The site on this bacterial DUF721 domain-containing protein poses a familiar chemical problem. Its helices expose a long stretch of leucines, isoleucines and valines, interspersed with tyrosines and charged side chains. A binder has to cover that oily surface closely without leaving the polar groups buried and unpaired. Every structure and outcome here comes from computational prediction, and none has been tested experimentally.

Target sequence: MKSVSREIEAIVKGLGLYEKVRLYTLRRDFRGTIPPPLSDHLFPVSLTKGTLLVYVDSTQWLYEVRNHTEEIRKRLSAYGVRNVRFKLGRVYRKRERPVRHDRDKVEIPDSLRDYVDAEIKDPAVRDSILSAITASINRPRRP

Starting design, an 82-residue minibinder: DKEMLKLIKVLLKILKLLFDYTGDLDYVLNFLDFMKDIMDEYFEKAKKNKSNPELAKEIYEGFKEILKELRELLEEEEEENQ

The predicted pose of the binder on its target:
């Protein structure tokens, strides 16, 4: 691995991208890793410095997960989870995520547009990036 | 080269923000493909104009390796996460 690659990897790590990726793959695999009915009442919310925050949708299930904390932690360790915290919160199912399949919408979030406008001085590069974001949002299938 | 690294940092930050905004893997994977296309075009321009084309190539190849790694992590089975 070259020194330049190490610098790029440091940027990725500093942005928390590896943890974002691991959280996403953990969510994708969740029902296969934690069997129902327990998994039906849990939603992994964030993964930061090895700590996974998991929402539980009722106080009854919050008490129930205490009997399974160590097993859950061990099963999720492959995703970089070293500790698990449970809190009451909303549980989303992957199938029911409120995702619009509206391919005609071409709206870049304001925070994203502002970031690109602030950081990229070259208009051609900026327009190319903004077009790529728009295309990514409007094409729900992979390239 | 400092300009290429800055562009890479911006592209990676946009990827993170897209994760935060959408939570949708398909949009993130689509942007990964566009990131590669953006850097391919930038690298071809840099090859013609750079005084140090070998450094530009090292940055470009390093970026492509990172993109490949991120895509594989997003598409891999759980056991590959060590």
């Amino acid at each position: 691995m070259k020194s330049v690659s190490r610098e790029i990897e440091a940027i990725v790590k500093g942005l928390g991208l590896y943890e974002k990726v691991r959280l996403y793959t953990l969510r994708r695999d969740f029902r296969g890793t934690i069997p129902p009915p327990l998994s039906d009442h849990l939603f992994p919310v964030s993964l930061t410095k090895g700590t996974l925050l998991v929402y539980v949708d009722s106080t009854q299930w919050l008490y129930e997960v205490r009997n399974h904390t160590e097993e859950i932690r061990k099963r999720l360790s492959a995703y970089g989870v070293r500790n698990v915290r449970f809190k009451l919160g909303r549980v989303y199912r992957k199938r029911e995520r409120p995702v619009r399949h509206d391919r005609d919408k071409v709206e870049i979030p304001d925070s994203l547009r502002d970031y690109v406008d602030a950081e990229i001085k070259d208009p051609a590069v900026r327009d190319s990036i903004l077009s790529a974001i728009t295309a990514s949002i409007n094409r729900p299938r992979r390239p | 080269d400092k300009e290429m690294l800055k562009l890479i940092k911006v592209l990676l930050k946009i990827l993170k923000l897209l994760f935060d905004y959408t939570g949708d893997l398909d949009y993130v994977l689509n942007f990964l493909d566009f990131m590669k296309d953006i850097m391919d075009e930038y690298f071809e321009k840099a090859k013609k104009n750079k005084s140090n084309p070998e450094l530009a190539k090292e940055i470009y190849e390093g970026f492509k390796e990172i993109l490949k790694e991120l895509r594989e992590l997003l598409e891999e089975e759980e056991e590959e996460n060590q």

The binder has three helices. Its first reaches both the target's N-terminal region and the stretch from P109 to I137, its second lies mainly along target residues 129 to 137, and its third follows the N-terminal region. Each round makes substitutions in the current lead, initially the starting design, and is compared with it. Substituted residues always belong to the binder, and the partners they touch to the target.

## Round 1: positions 6 and 27

K6->D reverses a charge that grazes target E119, while Y27->W enlarges a ring resting against target S136 and I137. Predicted binding is weaker, and the variant has no reliable pose. An aspartate could be repelled by E119, or the indole could be too bulky, but the two effects cannot be separated.

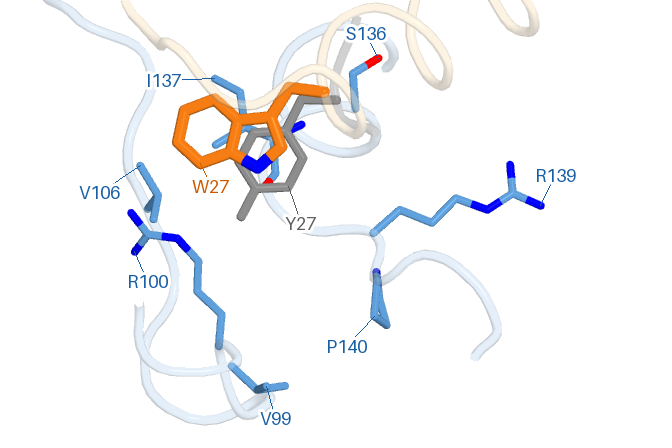
Y27->W near target S136, I137 and R139, with the old side chain gray, the new one orange and target residues blue. In every panel, a dashed line is a polar contact in that particular model; the text counts only contacts that most of the models share.

## Round 2: positions 16 and 70

K16->G removes a side chain lying against target L15 and L17, and L70->I reshapes one that meets target Y18. Predicted binding is essentially unchanged, so the lead stays. G16 only brushes target L17 and K20, and I70 has no consistent partner, which suggests that neither original contact is indispensable.

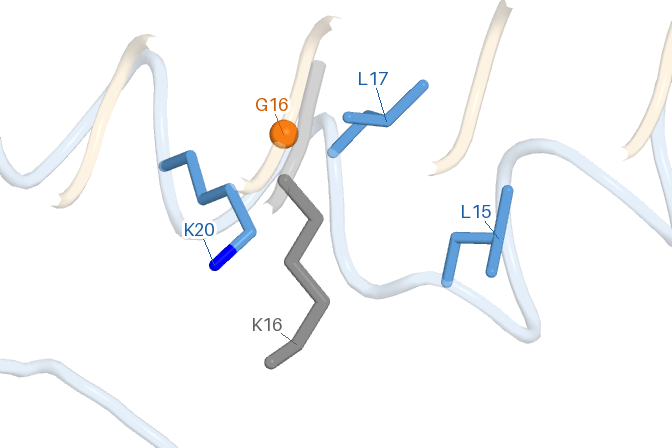
K16->G beside target L15, L17 and K20.

## Round 3: positions 8 and 17

In the first helix, I8->M changes the residue facing the target's own I8, and L17->V shortens the one touching target L112. Predicted binding falls sharply, with no trustworthy placement of the binder. Both residues remain hydrophobic, so shape may be the issue: methionine is more flexible, while valine has less reach and suits a helix less well.

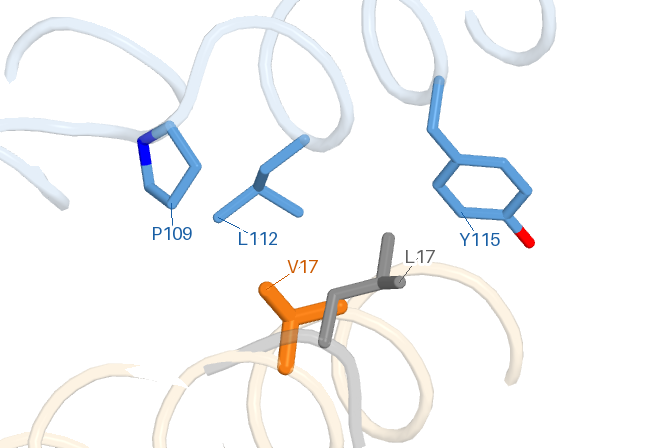
L17->V with target P109, L112 and Y115.

## Round 4: positions 15 and 31

L15->I alters a marginal contact with target L17. F31->M replaces a ring that sits against target A132 and I133, at a residue with a backbone hydrogen bond to S136. The pair reduces predicted binding and leaves the pose uncertain. Methionine may cover this patch less well than a flat ring, though I15 could also be responsible.

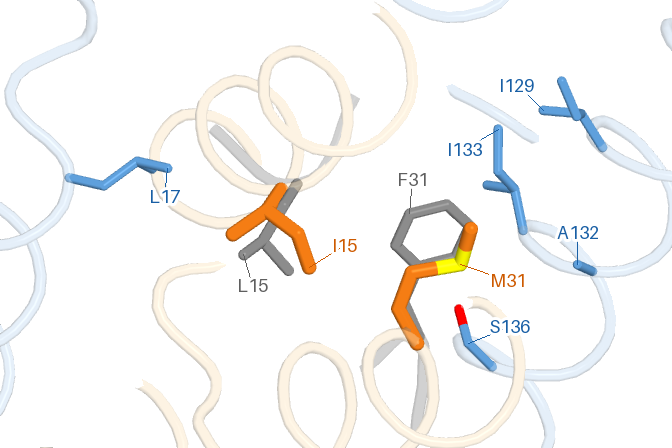
F31->M and L15->I among target L17, I129, A132, I133 and S136.

## Round 5: positions 19 and 75

F19->H changes a ring bedded against target K20, V21 and Y24, and E75->L removes an acid at the fringe of target R142. Predicted binding is much weaker. There is no dependable pose to inspect, but a smaller, more polar ring at such a well-engaged hydrophobic position is the likelier cause.

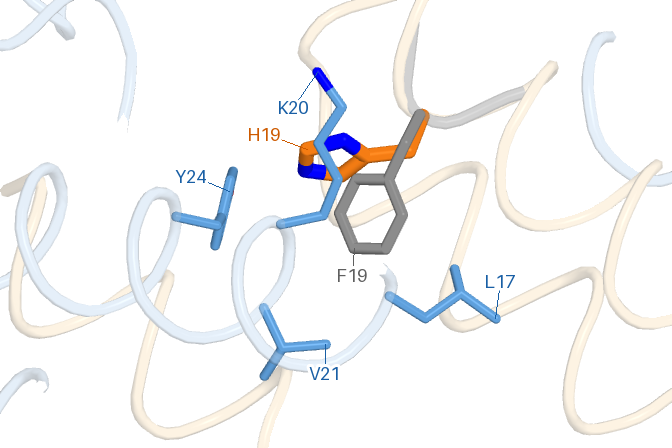
F19->H near target L17, K20, V21 and Y24, with the variant laid onto the earlier design's pose.

## Round 6: positions 21, 29 and 31

Y21->K replaces the ring against target P109, L29->Y enlarges a residue that skims target R142, and F31->Y adds a hydroxyl to the ring over target A132 and I133. Together they greatly reduce predicted binding, and no clear arrangement emerges. Losing the ring against proline and burying a hydroxyl are both plausible costs.

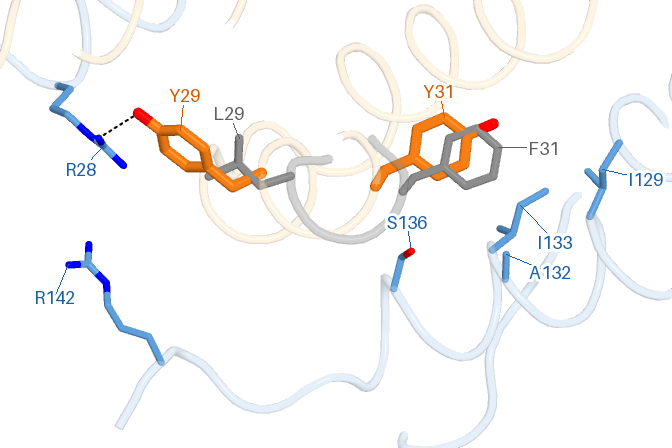
F31->Y and L29->Y with target R28, A132, I133, S136 and R142.

## Round 7: positions 14, 33 and 75

I14->M affects a residue nestled among target L112, Y115, V116 and I133. It comes with D33->F, which has no regular partner, and E75->Q, on the edge of target R142. Predicted binding is reduced and the pose is unresolved. The enclosed position 14 may need isoleucine's shape, although removing the acids could matter too.

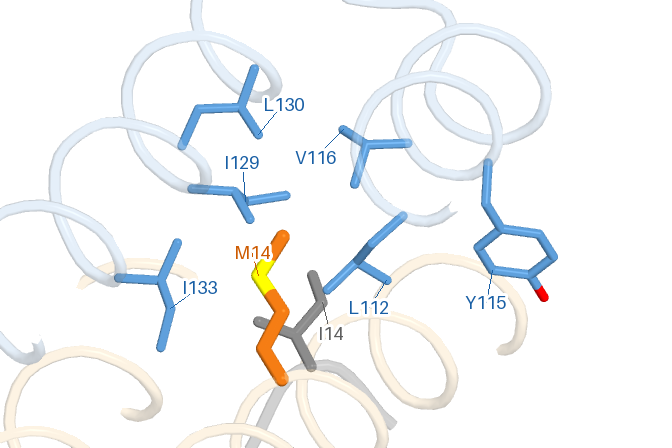
I14->M among target L112, Y115, V116 and I133.

## Round 8: positions 26 and 30

D26->R reverses a charge just within reach of target R142, and N30->S shortens a residue lying against target S136. The result is weaker predicted binding, without a credible pose. The target carries R139, R141 and R142 here, so another arginine may be repelled.

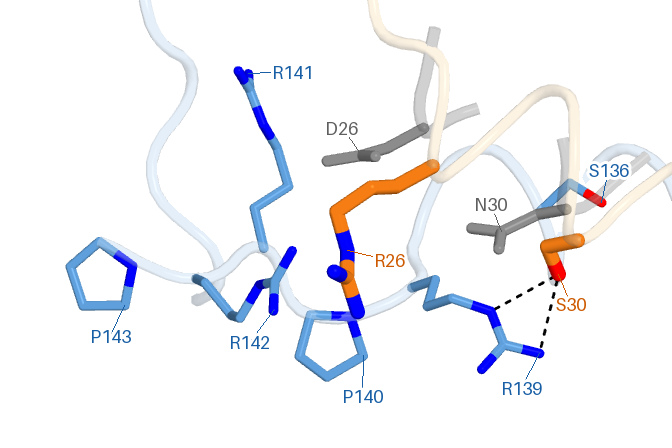
N30->S and D26->R beside target S136, R139, R141 and R142.

## Round 9: positions 31, 63 and 82

F31->V shrinks the side chain over target A132 and I133. F63->Y modifies a ring that just reaches target I8, and Q82->L changes the terminal residue, which has no lasting contact. Predicted binding drops steeply, and the binder cannot be placed with confidence. Methionine, tyrosine and valine at 31 have now all appeared in poorer designs, suggesting a preference for phenylalanine, though none was tested alone.

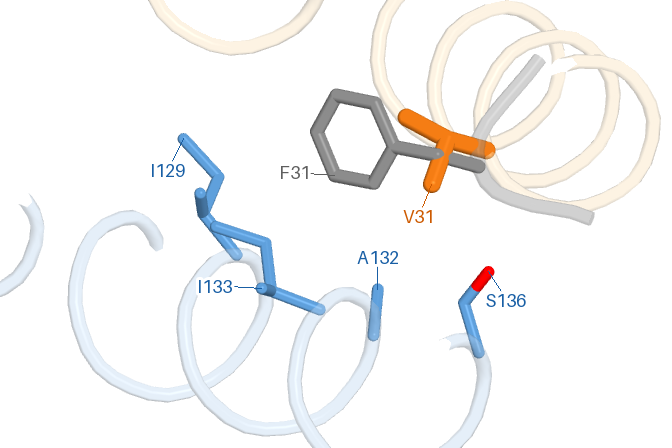
F31->V with target I129, A132, I133 and S136.

## Round 10: positions 7, 33 and 58

Aromatic rings arrive through L7->Y, in light contact with target I120, V125 and I129; D33->F, with no fixed partner; and E58->Y, at the margin of target V4. Predicted binding is far weaker. Tyrosine may crowd the aliphatic cluster near position 7, but without a reliable pose the cause remains open.

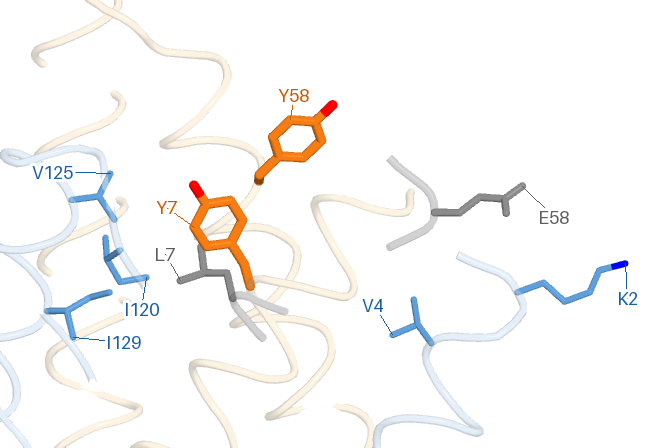
L7->Y and E58->Y near target V4, I120, V125 and I129.

## Round 11: positions 26 and 34

D26->G removes the side chain grazing target R142, and F34->Y adds a hydroxyl to the ring against target A132 and A135. Predicted binding improves, and this becomes the current lead.

Y34 keeps both alanine contacts and hydrogen bonds to target R139. G26 lies loosely by target R141 and R142, and binder Y42 now meets target V125. The hydroxyl plausibly helps by reaching a polar partner without disturbing the packing, though glycine may also ease the backbone's approach.

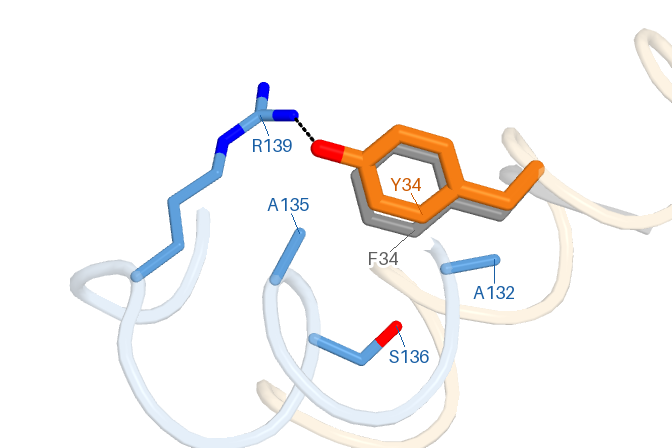
F34->Y with target A132, A135, S136 and R139.

## Round 12: positions 16 and 27

K16->S shortens the side chain against target L15 and L17, while Y27->D trades the ring on target I137 for an acid. Predicted binding is stronger, and both substitutions are carried forward.

D27 touches target S136 and forms salt bridges with R139 and R141. S16 hydrogen bonds to target K20 and the backbone of L15, keeping contact with L17. Binder Y21 picks up target I137, although binder D33 loses a salt bridge to R142. Position 27 seems better served by complementary charge than by aromatic bulk, consistent with round 1, but serine may share the credit.

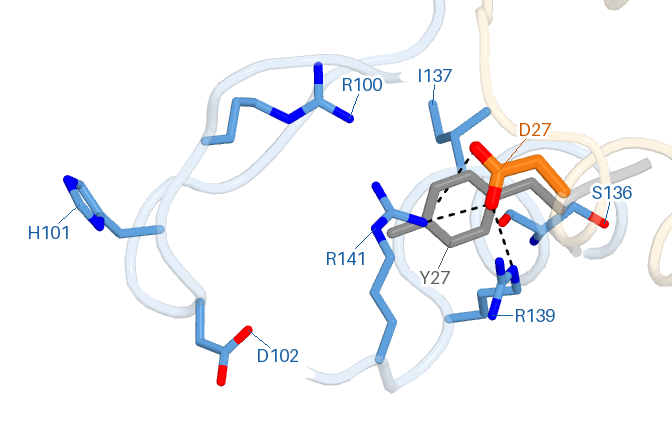
Y27->D beside target S136, I137, R139 and R141.

## Round 13: positions 30, 38 and 62

N30->T changes a residue that hydrogen bonds to target S136 and touches R139. I38->M lengthens the side chain against target S128 and I129, and G62->A adds a methyl near target S5 and I8. Predicted binding holds about level, and the lead is retained.

M38 additionally reaches target A132 and A62 rests on S5, while T30 keeps only its packing against S136 and binder V10 loses target Y115. Small gains and losses may cancel.

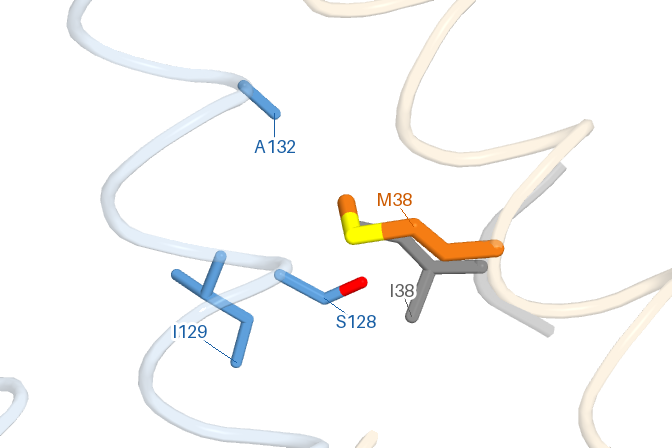
I38->M with target S128, I129 and A132.

## Round 14: positions 30, 66 and 77

N30->A removes the amide bonded to target S136, and I66->T puts a hydroxyl into the contact with target I8 and E9. E77->S trims an acid that touches target T25 and R28 but also sits near D29. There is no appreciable change in predicted binding, so none is kept.

A30, T66 and S77 retain S136, I8 and T25 respectively. Binder E58 gains target M1, while binder K6 loses its salt bridge to E119. Relief of repulsion from D29 may offset the losses. With round 13, this suggests that the amide at 30 is dispensable.

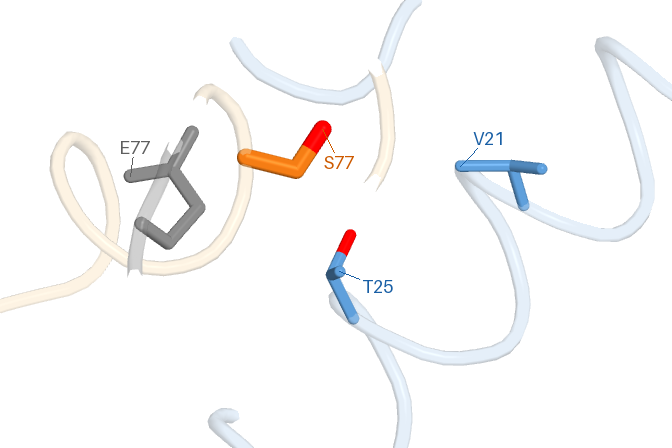
E77->S near target V21 and T25, with the old binder laid onto the new pose.

## Round 15: positions 38 and 74

I38->N makes the residue against target S128 and I129 polar, and L74->V shortens the one on target V21. Predicted binding is greatly reduced. N38 finds no stable partner, V74 scarcely reaches V21, and binder I66 loses target I8. Since methionine was tolerated at 38, that position probably needs hydrophobic character more than an exact shape, though the shorter V74 may contribute.

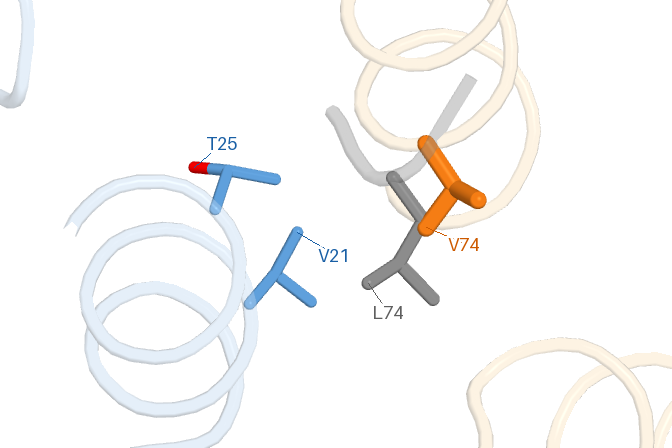
L74->V with target V21 and T25.

## Round 16: positions 58 and 70

E58->D shortens an acid now lying against target V4, and L70->K puts a charge where leucine meets target Y18. Predicted binding weakens. D58 merely brushes target M1, K70 shifts to V21, and several first-helix contacts disappear. Isoleucine at 70 also lost Y18 with no evident penalty, so a charge beside hydrophobic surface, or the loss of V4, is the likelier explanation.

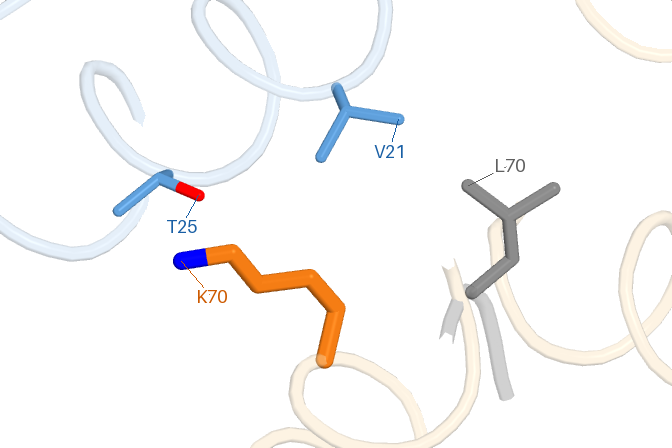
L70->K near target V21 and T25, with the old binder laid onto the new pose.

## Round 17: positions 28, 62 and 73

V28->L enlarges a residue with no persistent target contact, G62->A adds a methyl close to target S5 and I8, and L73->F places a ring where leucine touches target Y18. Predicted binding is improved, and the variant takes the lead.

F73 spans target Y18, V21 and R22, A62 meets S5, and L28 still has no partner. Binder L17, L18 and L25 gain target Y115, I137 and V21 respectively, while a few other first-helix contacts lapse. The broader ring is an attractive explanation, particularly as A62 appeared in a neutral round, but L28 and A62 could also stabilize the helices.

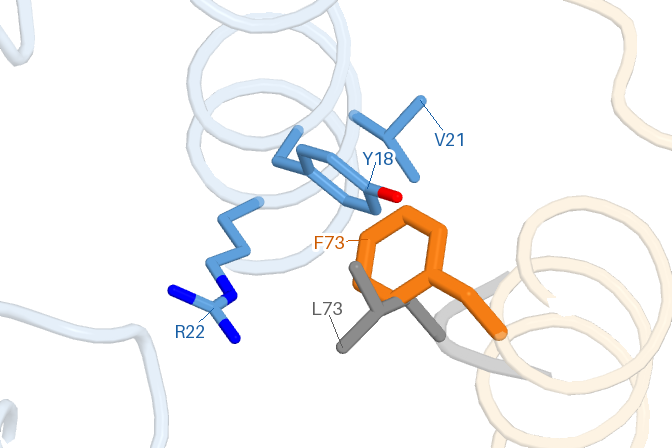
L73->F against target Y18, V21 and R22.

## What the target wants

The best design overall is that of round 17, carrying K16->S, D26->G, Y27->D, V28->L, F34->Y, G62->A and L73->F. Its predicted binding is far stronger than the start's, and its interface is modelled with confidence.

Final sequence: DKEMLKLIKVLLKILSLLFDYTGDLGDLLNFLDYMKDIMDEYFEKAKKNKSNPELAKEIYEAFKEILKELREFLEEEEEENQ

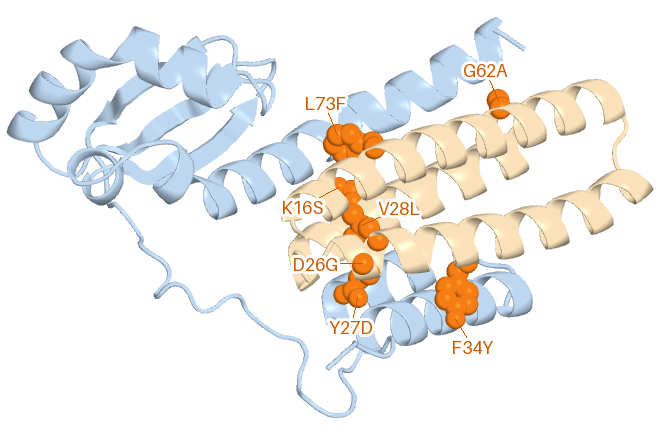
The whole final complex, with the target pale blue, the binder pale orange and side chains that differ from the start as orange spheres.

Because substitutions always came in groups, preferences at single positions are inferences. The predictions favor keeping the first helix's hydrophobic face: binder I8 against target I8, I14 and L17 against target L112 and Y115, and the rings of F19 and Y21 against target Y24 and P109. On the second helix they favor phenylalanine at 31 over target A132 and I133, and a hydrophobic residue at 38 by target I129. On the third they favor a ring at 73 and leucine at 74, both covering target V21.

At the edges, the predictions favor a small hydrogen-bonding residue at 16 near target K20, and glycine at 26 followed by an acid at 27 facing target R139 and R141. Tyrosine suits 34, although its hydrogen bond to R139 is absent from the final model. Positions 30, 66 and 77 appear more forgiving. The predictions argue against positive charge beside the target's arginines, polar or charged side chains at 19, 38 and 70, and shortening the aliphatic residues that reach its hydrophobic surface.